Nanobody mutations against a Rieske domain-containing protein

The target is a Rieske domain-containing protein from the Parcubacteria group.

Target sequence: MEFELWYEDFSIAELMKVACKIDDEDLVDRGWKSFDCFGGKTCLILKDEEGLRGFVNVCPHMGGSTEPTAKDDGTKVLKCTFHAAEFDIITGQRLSGLAPEGSGLRALTVEEKGGVIYYS

Starting nanobody, numbered sequentially: EVQLVESGGGLVQPGGSLTLSCAASGSSISTYYLAWYRQAPGKKRELVAGITSRGSTRYMDSVKGRFTISRDNAKNSVYLQMNSLRAEDTAVYYCAALLLSRSSTAGSKDYWGQGTLVTVSS

Here is the predicted structure of the unmutated complex.
């Protein structure tokens, strides 16, 4: 069992792509990192007190990117840089703006192993 | 391993109020992001409100100022107070306990209730 679990962990790492190291400067300094993913898209990794998570950083309205942003009331959201669209920073789901109802950013599968963050 | 049961739905007139409750059993939900989603017939399920493990809240724009999400970790429960209800709030409301990151441990997944119907009609 222990040997097979260790082997499966290596197999998972080979099946998933590398996002960044857990000690990445951007991730440590601001709690999120933007990176190139899936051969031409932009992805976002977030790490904060709520955990490790990630999204394909494409706004469903017009394809713009989002950034973690603190609102006036202290609430953090993912805010589209081009349009007035806001998404829940935990789930990526639409909260307001021009994005269609029920839409959101595509959530990544994210896993940390050995100080490296993987995604798929 | 976590079971969520919603209650408090029903028929209410426009301008009225309802309180939805969601009781969890099996395991503690204190470390989960808790949320209410809703789905009207023929529409996609949408996030209504969420509350982090530390109590920070999120609301969809159309319910902000009218709905309040809260959690009581001692009672293993989450609530949605709905005021000034409108016809467009008619939907099946779902309670959810969501994990923020993938895990390979047993019980590491999202949990959903079966829903409670809210009908806002004259």
């Amino acid at each position: 069992m222990e040997f097979e679990l260790w082997y499966e962990d290596f197999s998972i790492a080979e099946l998933m792509k590398v996002a960044c190291k857990i000690d990445d400067e951007d991730l440590v300094d601001r709690g999120w990192k933007s990176f190139d993913c899936f051969g031409g898209k932009t992805c976002l990794i977030l790490k904060d007190e709520e955990g490790l998570r990630g999204f394909v950083n494409v706004c469903p309205h017009m394809g713009g990117s989002t950034e973690p942003t603190a609102k006036d009331d202290g609430t953090k959201v993912l805010k589209c840089t081009f349009h007035a669209a806001e998404f829940d920073i935990i789930t990526g789901q639409r909260l307001s703006g021009l994005a269609p109802e029920g839409s959101g950013l595509r959530a990544l599968t994210v896993e940390e192993k050995g100080g490296v963050i993987y995604y798929s | 391993e976590v079971q969520l049961v919603e209650s408090g739905g029903g028929l209410v007139q426009p301008g009225g109020s309802l309180t939805l409750s969601c009781a969890a059993s099996g395991s503690s939900i204190s470390t989960y992001y808790l949320a209410w989603y809703r789905q009207a017939p023929g529409k996609k399920r949408e996030l209504v409100a969420g509350i982090t493990s530390r109590g920070s809240t999120r609301y969809m724009d159309s319910v902000k100022g009218r709905f309040t999400i809260s959690r009581d970790n001692a009672k293993n429960s989450v609530y949605l107070q709905m005021n000034s209800l409108r016809a467009e709030d008619t939907a099946v409301y779902y309670c959810a306990a969501l994990l923020l990151s993938r895990s390979s441990t047993a019980g590491s997944k999202d949990y959903w209730g079966q829903g409670t119907l809210v009908t806002v009609s004259s």

All structures and binding effects here come from computation rather than measurement.

1. Q: Does L99->N/A106->G/G107->A render the binder less effective at binding the target? A: No, it is predicted to be far more effective. The starting binder has no reliable placement, whereas this one does. None of these CDR3 residues steadily touches the target, so the benefit may come from loop shape. This becomes the working design.

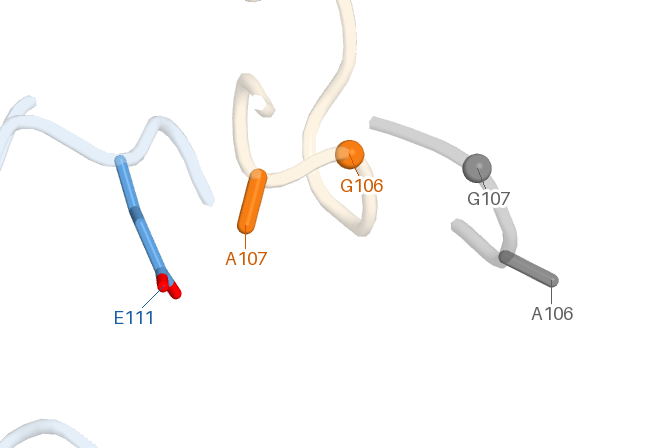
A106->G/G107->A near target E111, with the old binder laid onto the new pose (old side chains gray, new orange, target residues blue). These views use one predicted model apiece and draw its polar contacts as dashes; the text counts only contacts that most of the models share.

2. Q: What is the impact of T52->H/L100->I on binding strength? A: Predicted strength falls sharply. Binder T52 in CDR2 rests against target E50, and binder L100 in CDR3 against target E50, R53 and I90. The variant cannot be placed confidently and is dropped. Histidine's bulk or isoleucine's different branching may spoil the fit.

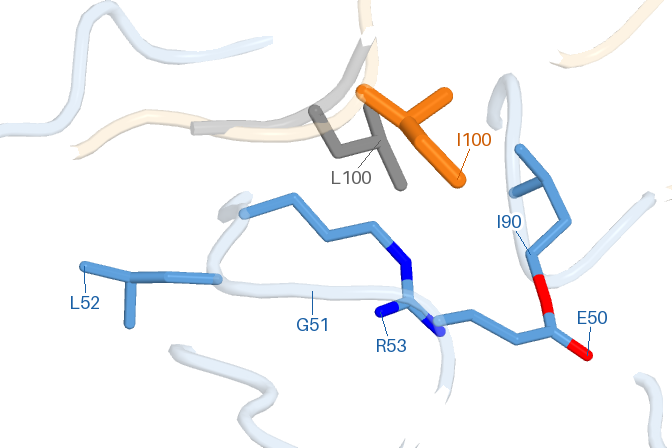
L100->I beside target E50, R53 and I90.

3. Q: Does S28->T/S101->G/A107->G leave affinity intact? A: Yes, predicted affinity is about the same. Binder positions 28 and 107 make no lasting contact before or after, and the new G101 only grazes target L108, T109 and V110. The working design is unchanged.

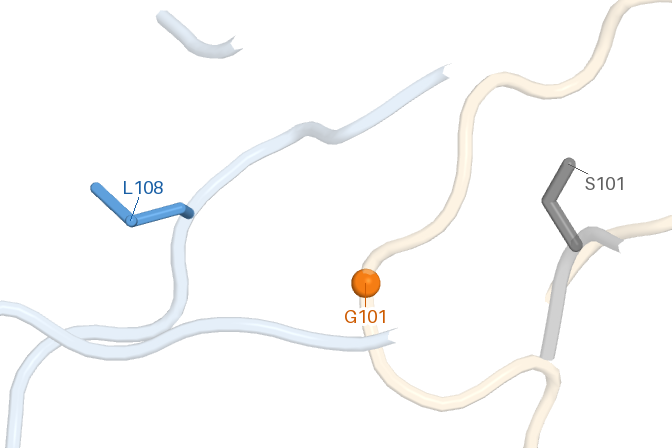
S101->G near target L108, with the old binder laid onto the new pose.

4. Q: Would Y33->I/Y59->F/S104->K be a step backward? A: Yes, modelled binding worsens greatly. Binder Y33 in CDR1 hydrogen-bonds to target D88 and lies against I90 and T91. Binder Y59 only brushes target L95, and binder S104 has no stable contact. Losing Y33's ring and hydroxyl is thus a plausible, unisolated cause. The variant has no dependable pose and is discarded.

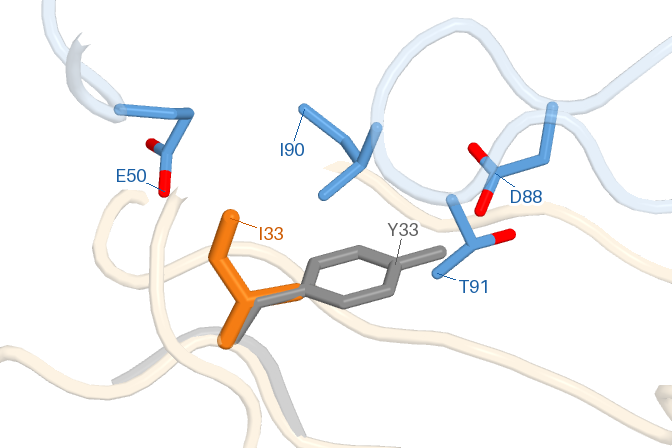
Y33->I laid onto the earlier pose, near target D88, I90 and T91.

5. Q: How would Y33->F/L100->Y/S101->F change engagement with the target? A: It greatly weakens predicted engagement, leaving no convincing pose. Binder F33 lacks the hydroxyl that bonds to target D88, while binder Y100 may crowd leucine's place by target E50, R53 and I90. Binder S101 has no steady contact to lose. The working design stands.

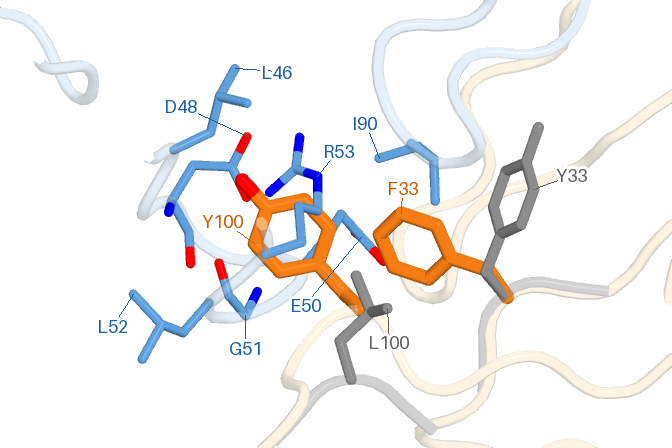
Y33->F/L100->Y laid onto the earlier pose, near target E50, R53 and I90.

6. Q: Does R58->Y/S101->R make the binder less effective? A: Yes, far less, by prediction. Binder R58 in CDR2 lies against target D88 and forms a salt bridge with it, which neutral tyrosine cannot do. That loss may explain the uncertain placement, although the charge added at binder position 101 could contribute. Neither mutation is kept.

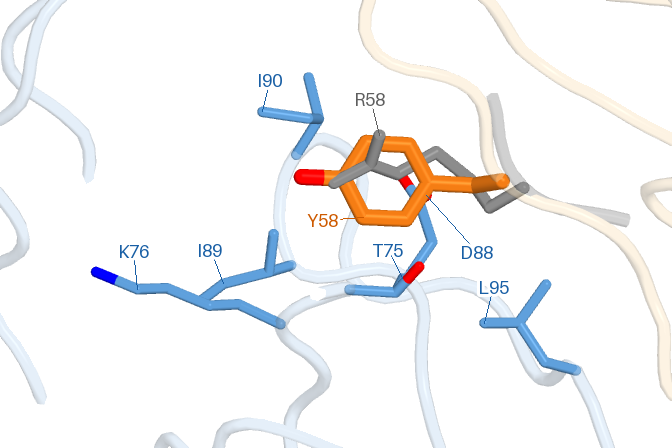
R58->Y beside target T75, D88 and L95.

7. Q: What does Y32->K/S108->R do to binding strength? A: Predicted strength increases. Binder position 32 has no steady contact either way, the new R108 lightly touches target L108, and binder R58 now settles against target L95. Added positive charge may suit this site's acidic residues, but the contacts explain little. The working design takes both mutations.

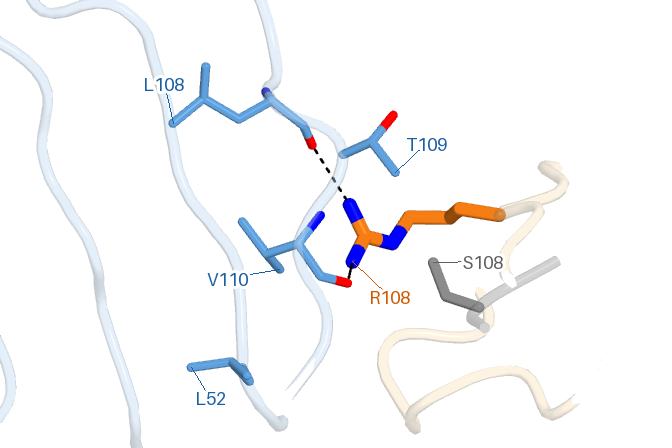
S108->R near target L108, T109 and V110.

8. Q: Does affinity survive S53->T/R102->F intact? A: Yes, computed affinity hardly moves. Binder T53 keeps a hydroxyl, preserves serine's backbone and side-chain hydrogen bonding with target E50, and adds packing there. Binder position 102 finds no regular partner with either side chain. The pair is not carried forward.

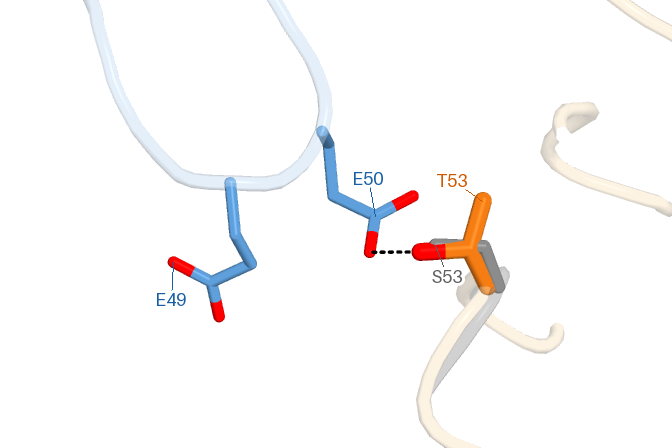
S53->T beside target E49 and E50.

9. Q: Would T52->S/L100->Y/S103->N set the binder back? A: Yes, predicted binding is much worse. Without threonine's methyl group, binder S52 merely skims target E50. Binder Y100 keeps target R53 but trades E50 for G51 and I90, while binder position 103 stays unengaged. Binder R58 also loses its packing against target D88. A looser fit around these acidic residues may be responsible, and the variant is dropped.

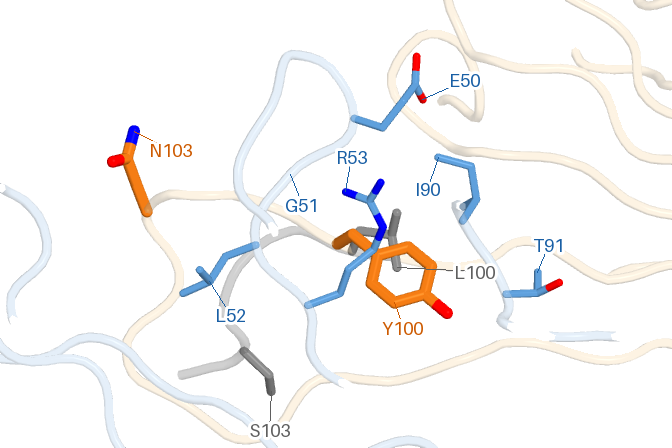
L100->Y/S103->N near target E50, G51, R53 and I90.

10. Q: How would T57->L/L100->F/R108->D alter engagement? A: It weakens modelled engagement severely. Binder position 57 grazes target T75 either way. Binder F100 keeps target R53 but shifts from E50 to I90 and T91, and binder D108 loses arginine's light touch on target L108. The bulky ring, the charge reversal or both could be at fault. The working design stays.

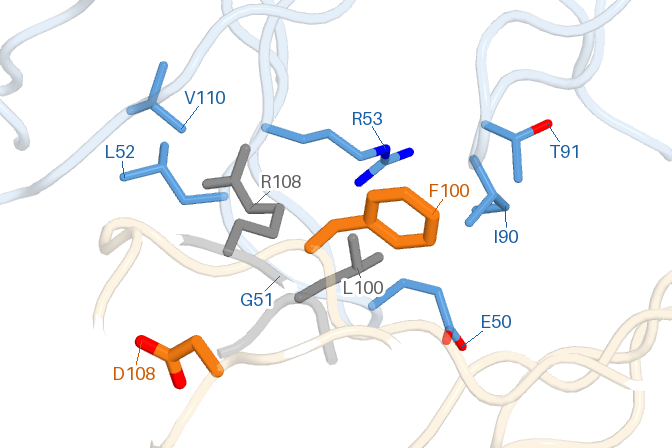
L100->F/R108->D near target E50, R53, I90 and T91.

11. Q: Does L100->V/R102->S render the binder less effective? A: No, it is predicted to be about equally effective. Binder V100 retains target E50 and R53 and adds I90, while binder S102 newly brushes target L52 and V110. These gains may offset losses elsewhere: binder S53's hydrogen bonds to target E50, and binder R58's contact with target L95. The variant is not adopted.

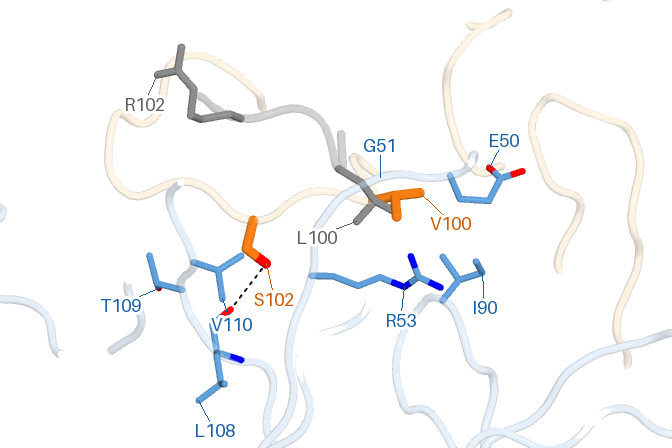
L100->V/R102->S near target E50, R53, I90 and V110.

12. Q: What is the impact of Y33->L/L100->M on binding strength? A: Computed strength drops steeply, and no reliable pose emerges. Binder L33 cannot reproduce tyrosine's hydrogen bond to target D88 or its flat surface against I90 and T91. Flexible methionine may also fit target E50 and R53 less well. Both are discarded.

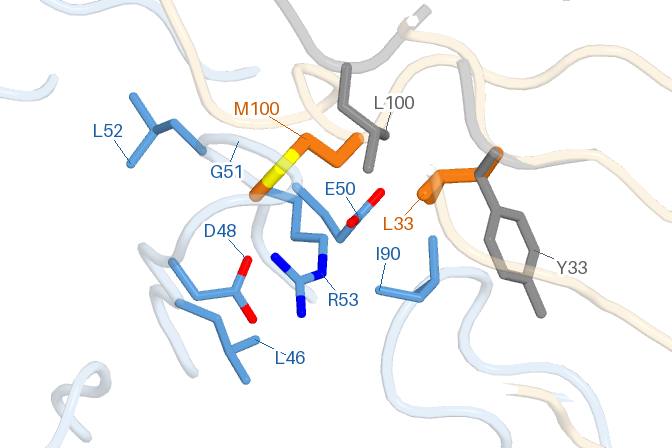
Y33->L/L100->M laid onto the earlier pose, near target E50, R53 and I90.

13. Q: Does R102->S/K109->I leave affinity where it is? A: No, predicted affinity actually increases. Binder position 102 still lacks steady contact, and the new I109 just reaches target T91. Elsewhere, binder L100 gains packing against target G51, and binder A107 against target F55 and T91. This suggests that CDR3 seats more closely, though neither mutation can be credited alone. Both join the working design.

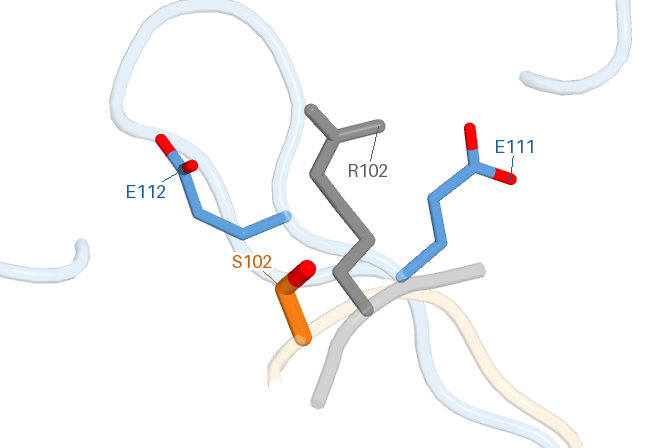
R102->S near target E111 and E112.

14. Q: Would N99->P/S101->R/A107->G be a step backward? A: Yes, a large one in predicted binding. Binder positions 99 and 101 remain unengaged, but G107 exchanges alanine's packing against target F55 and T91 for glancing contact with R53, I90 and T91. Binder L100 loses target G51 and R53, and binder T52 loses target I90. A new salt bridge from binder D61 to target R94 evidently cannot compensate. Glycine is tolerated in step 3, before alanine has these contacts, so either the methyl group now matters or the other mutations disturb the loop. None is kept.

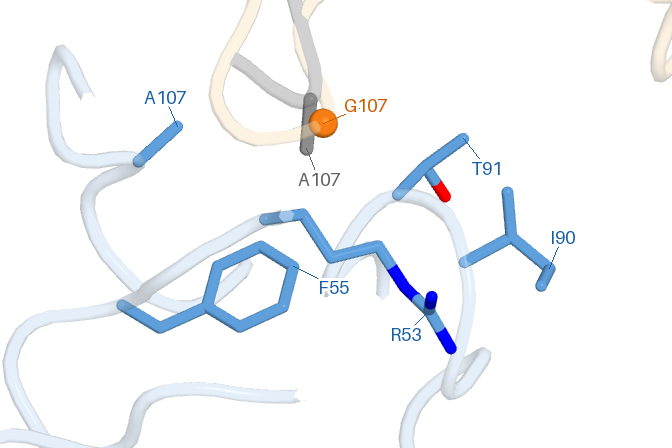
Binder A107->G near target R53, F55, I90 and T91.

15. Q: How would Y33->G/L100->F change engagement? A: It greatly weakens predicted engagement. Binder position 33 loses target D88, I90 and T91, and binder position 100 loses target E50, G51 and R53. Binder R58 also leaves target L95, and binder R108 loses hydrogen bonds to target A107 and T109, suggesting widespread disruption. The working design is retained.

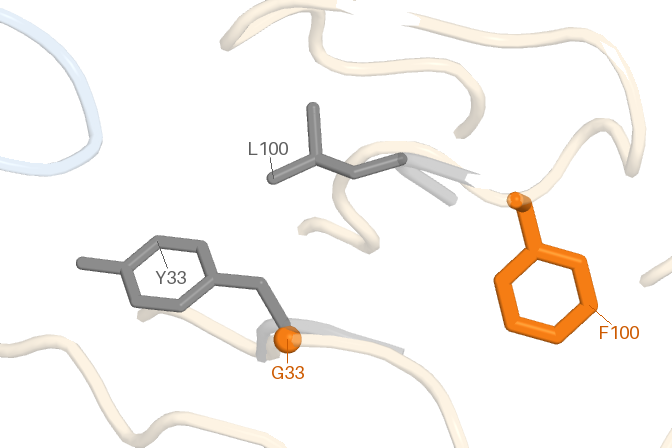
Y33->G/L100->F, with the old binder laid onto the new pose and no target residue near enough to draw.

16. Q: Does Y33->F/S53->D make the binder less effective? A: Yes, it is expected to be far less effective, with no trustworthy placement. Binder F33 cannot hydrogen-bond through its side chain to target D88, and binder D53 puts a negative charge where serine bonds to acidic target E50. Either could account for the decline, and neither is kept.

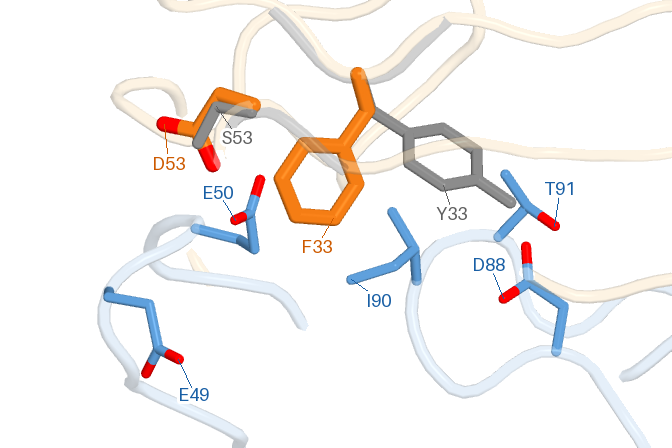
Y33->F/S53->D laid onto the earlier pose, near target E50, D88 and I90.

The best design overall comes from step 13 and carries Y32->K/L99->N/R102->S/A106->G/G107->A/S108->R/K109->I. It has a confidently modelled interface and is predicted to bind far better than the start.

Final sequence: EVQLVESGGGLVQPGGSLTLSCAASGSSISTKYLAWYRQAPGKKRELVAGITSRGSTRYMDSVKGRFTISRDNAKNSVYLQMNSLRAEDTAVYYCAALNLSSSSTGARIDYWGQGTLVTVSS

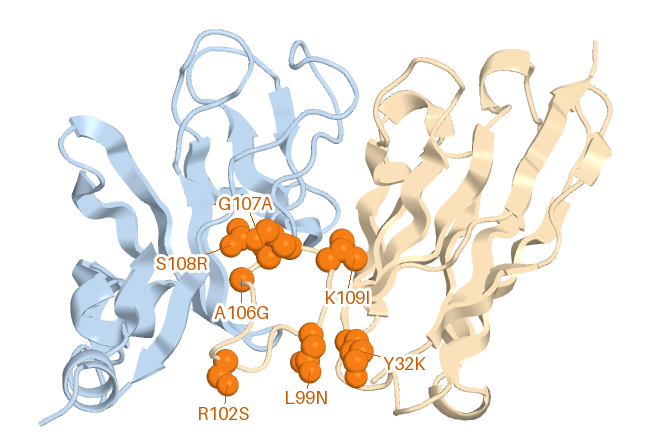
The final complex, with the target pale blue, the binder pale orange and side chains that differ from the start as orange spheres.

The predictions favor a binder that engages target E50, D88 and the surface around I90 and T91. On the binder, that means tyrosine at 33 and arginine at 58 for target D88, with threonine at 52 and a small hydroxyl side chain at 53 for target E50. In CDR3 they favor leucine at 100 (valine appears tolerated), alanine at 107 against target F55 and T91, and arginine at 108 to hydrogen-bond with target A107 and T109. The framework contributes contacts that no step tests, including binder Y37 and L47 against target Q93, and salt bridges from binder K43 and K64 to target E101 and D73, respectively.

The predictions disfavor replacing binder Y33, T52 or R58, placing an aromatic ring at 100, or adding acidic side chains at 53 or 108. Because every step combines mutations, each of these preferences is an inference.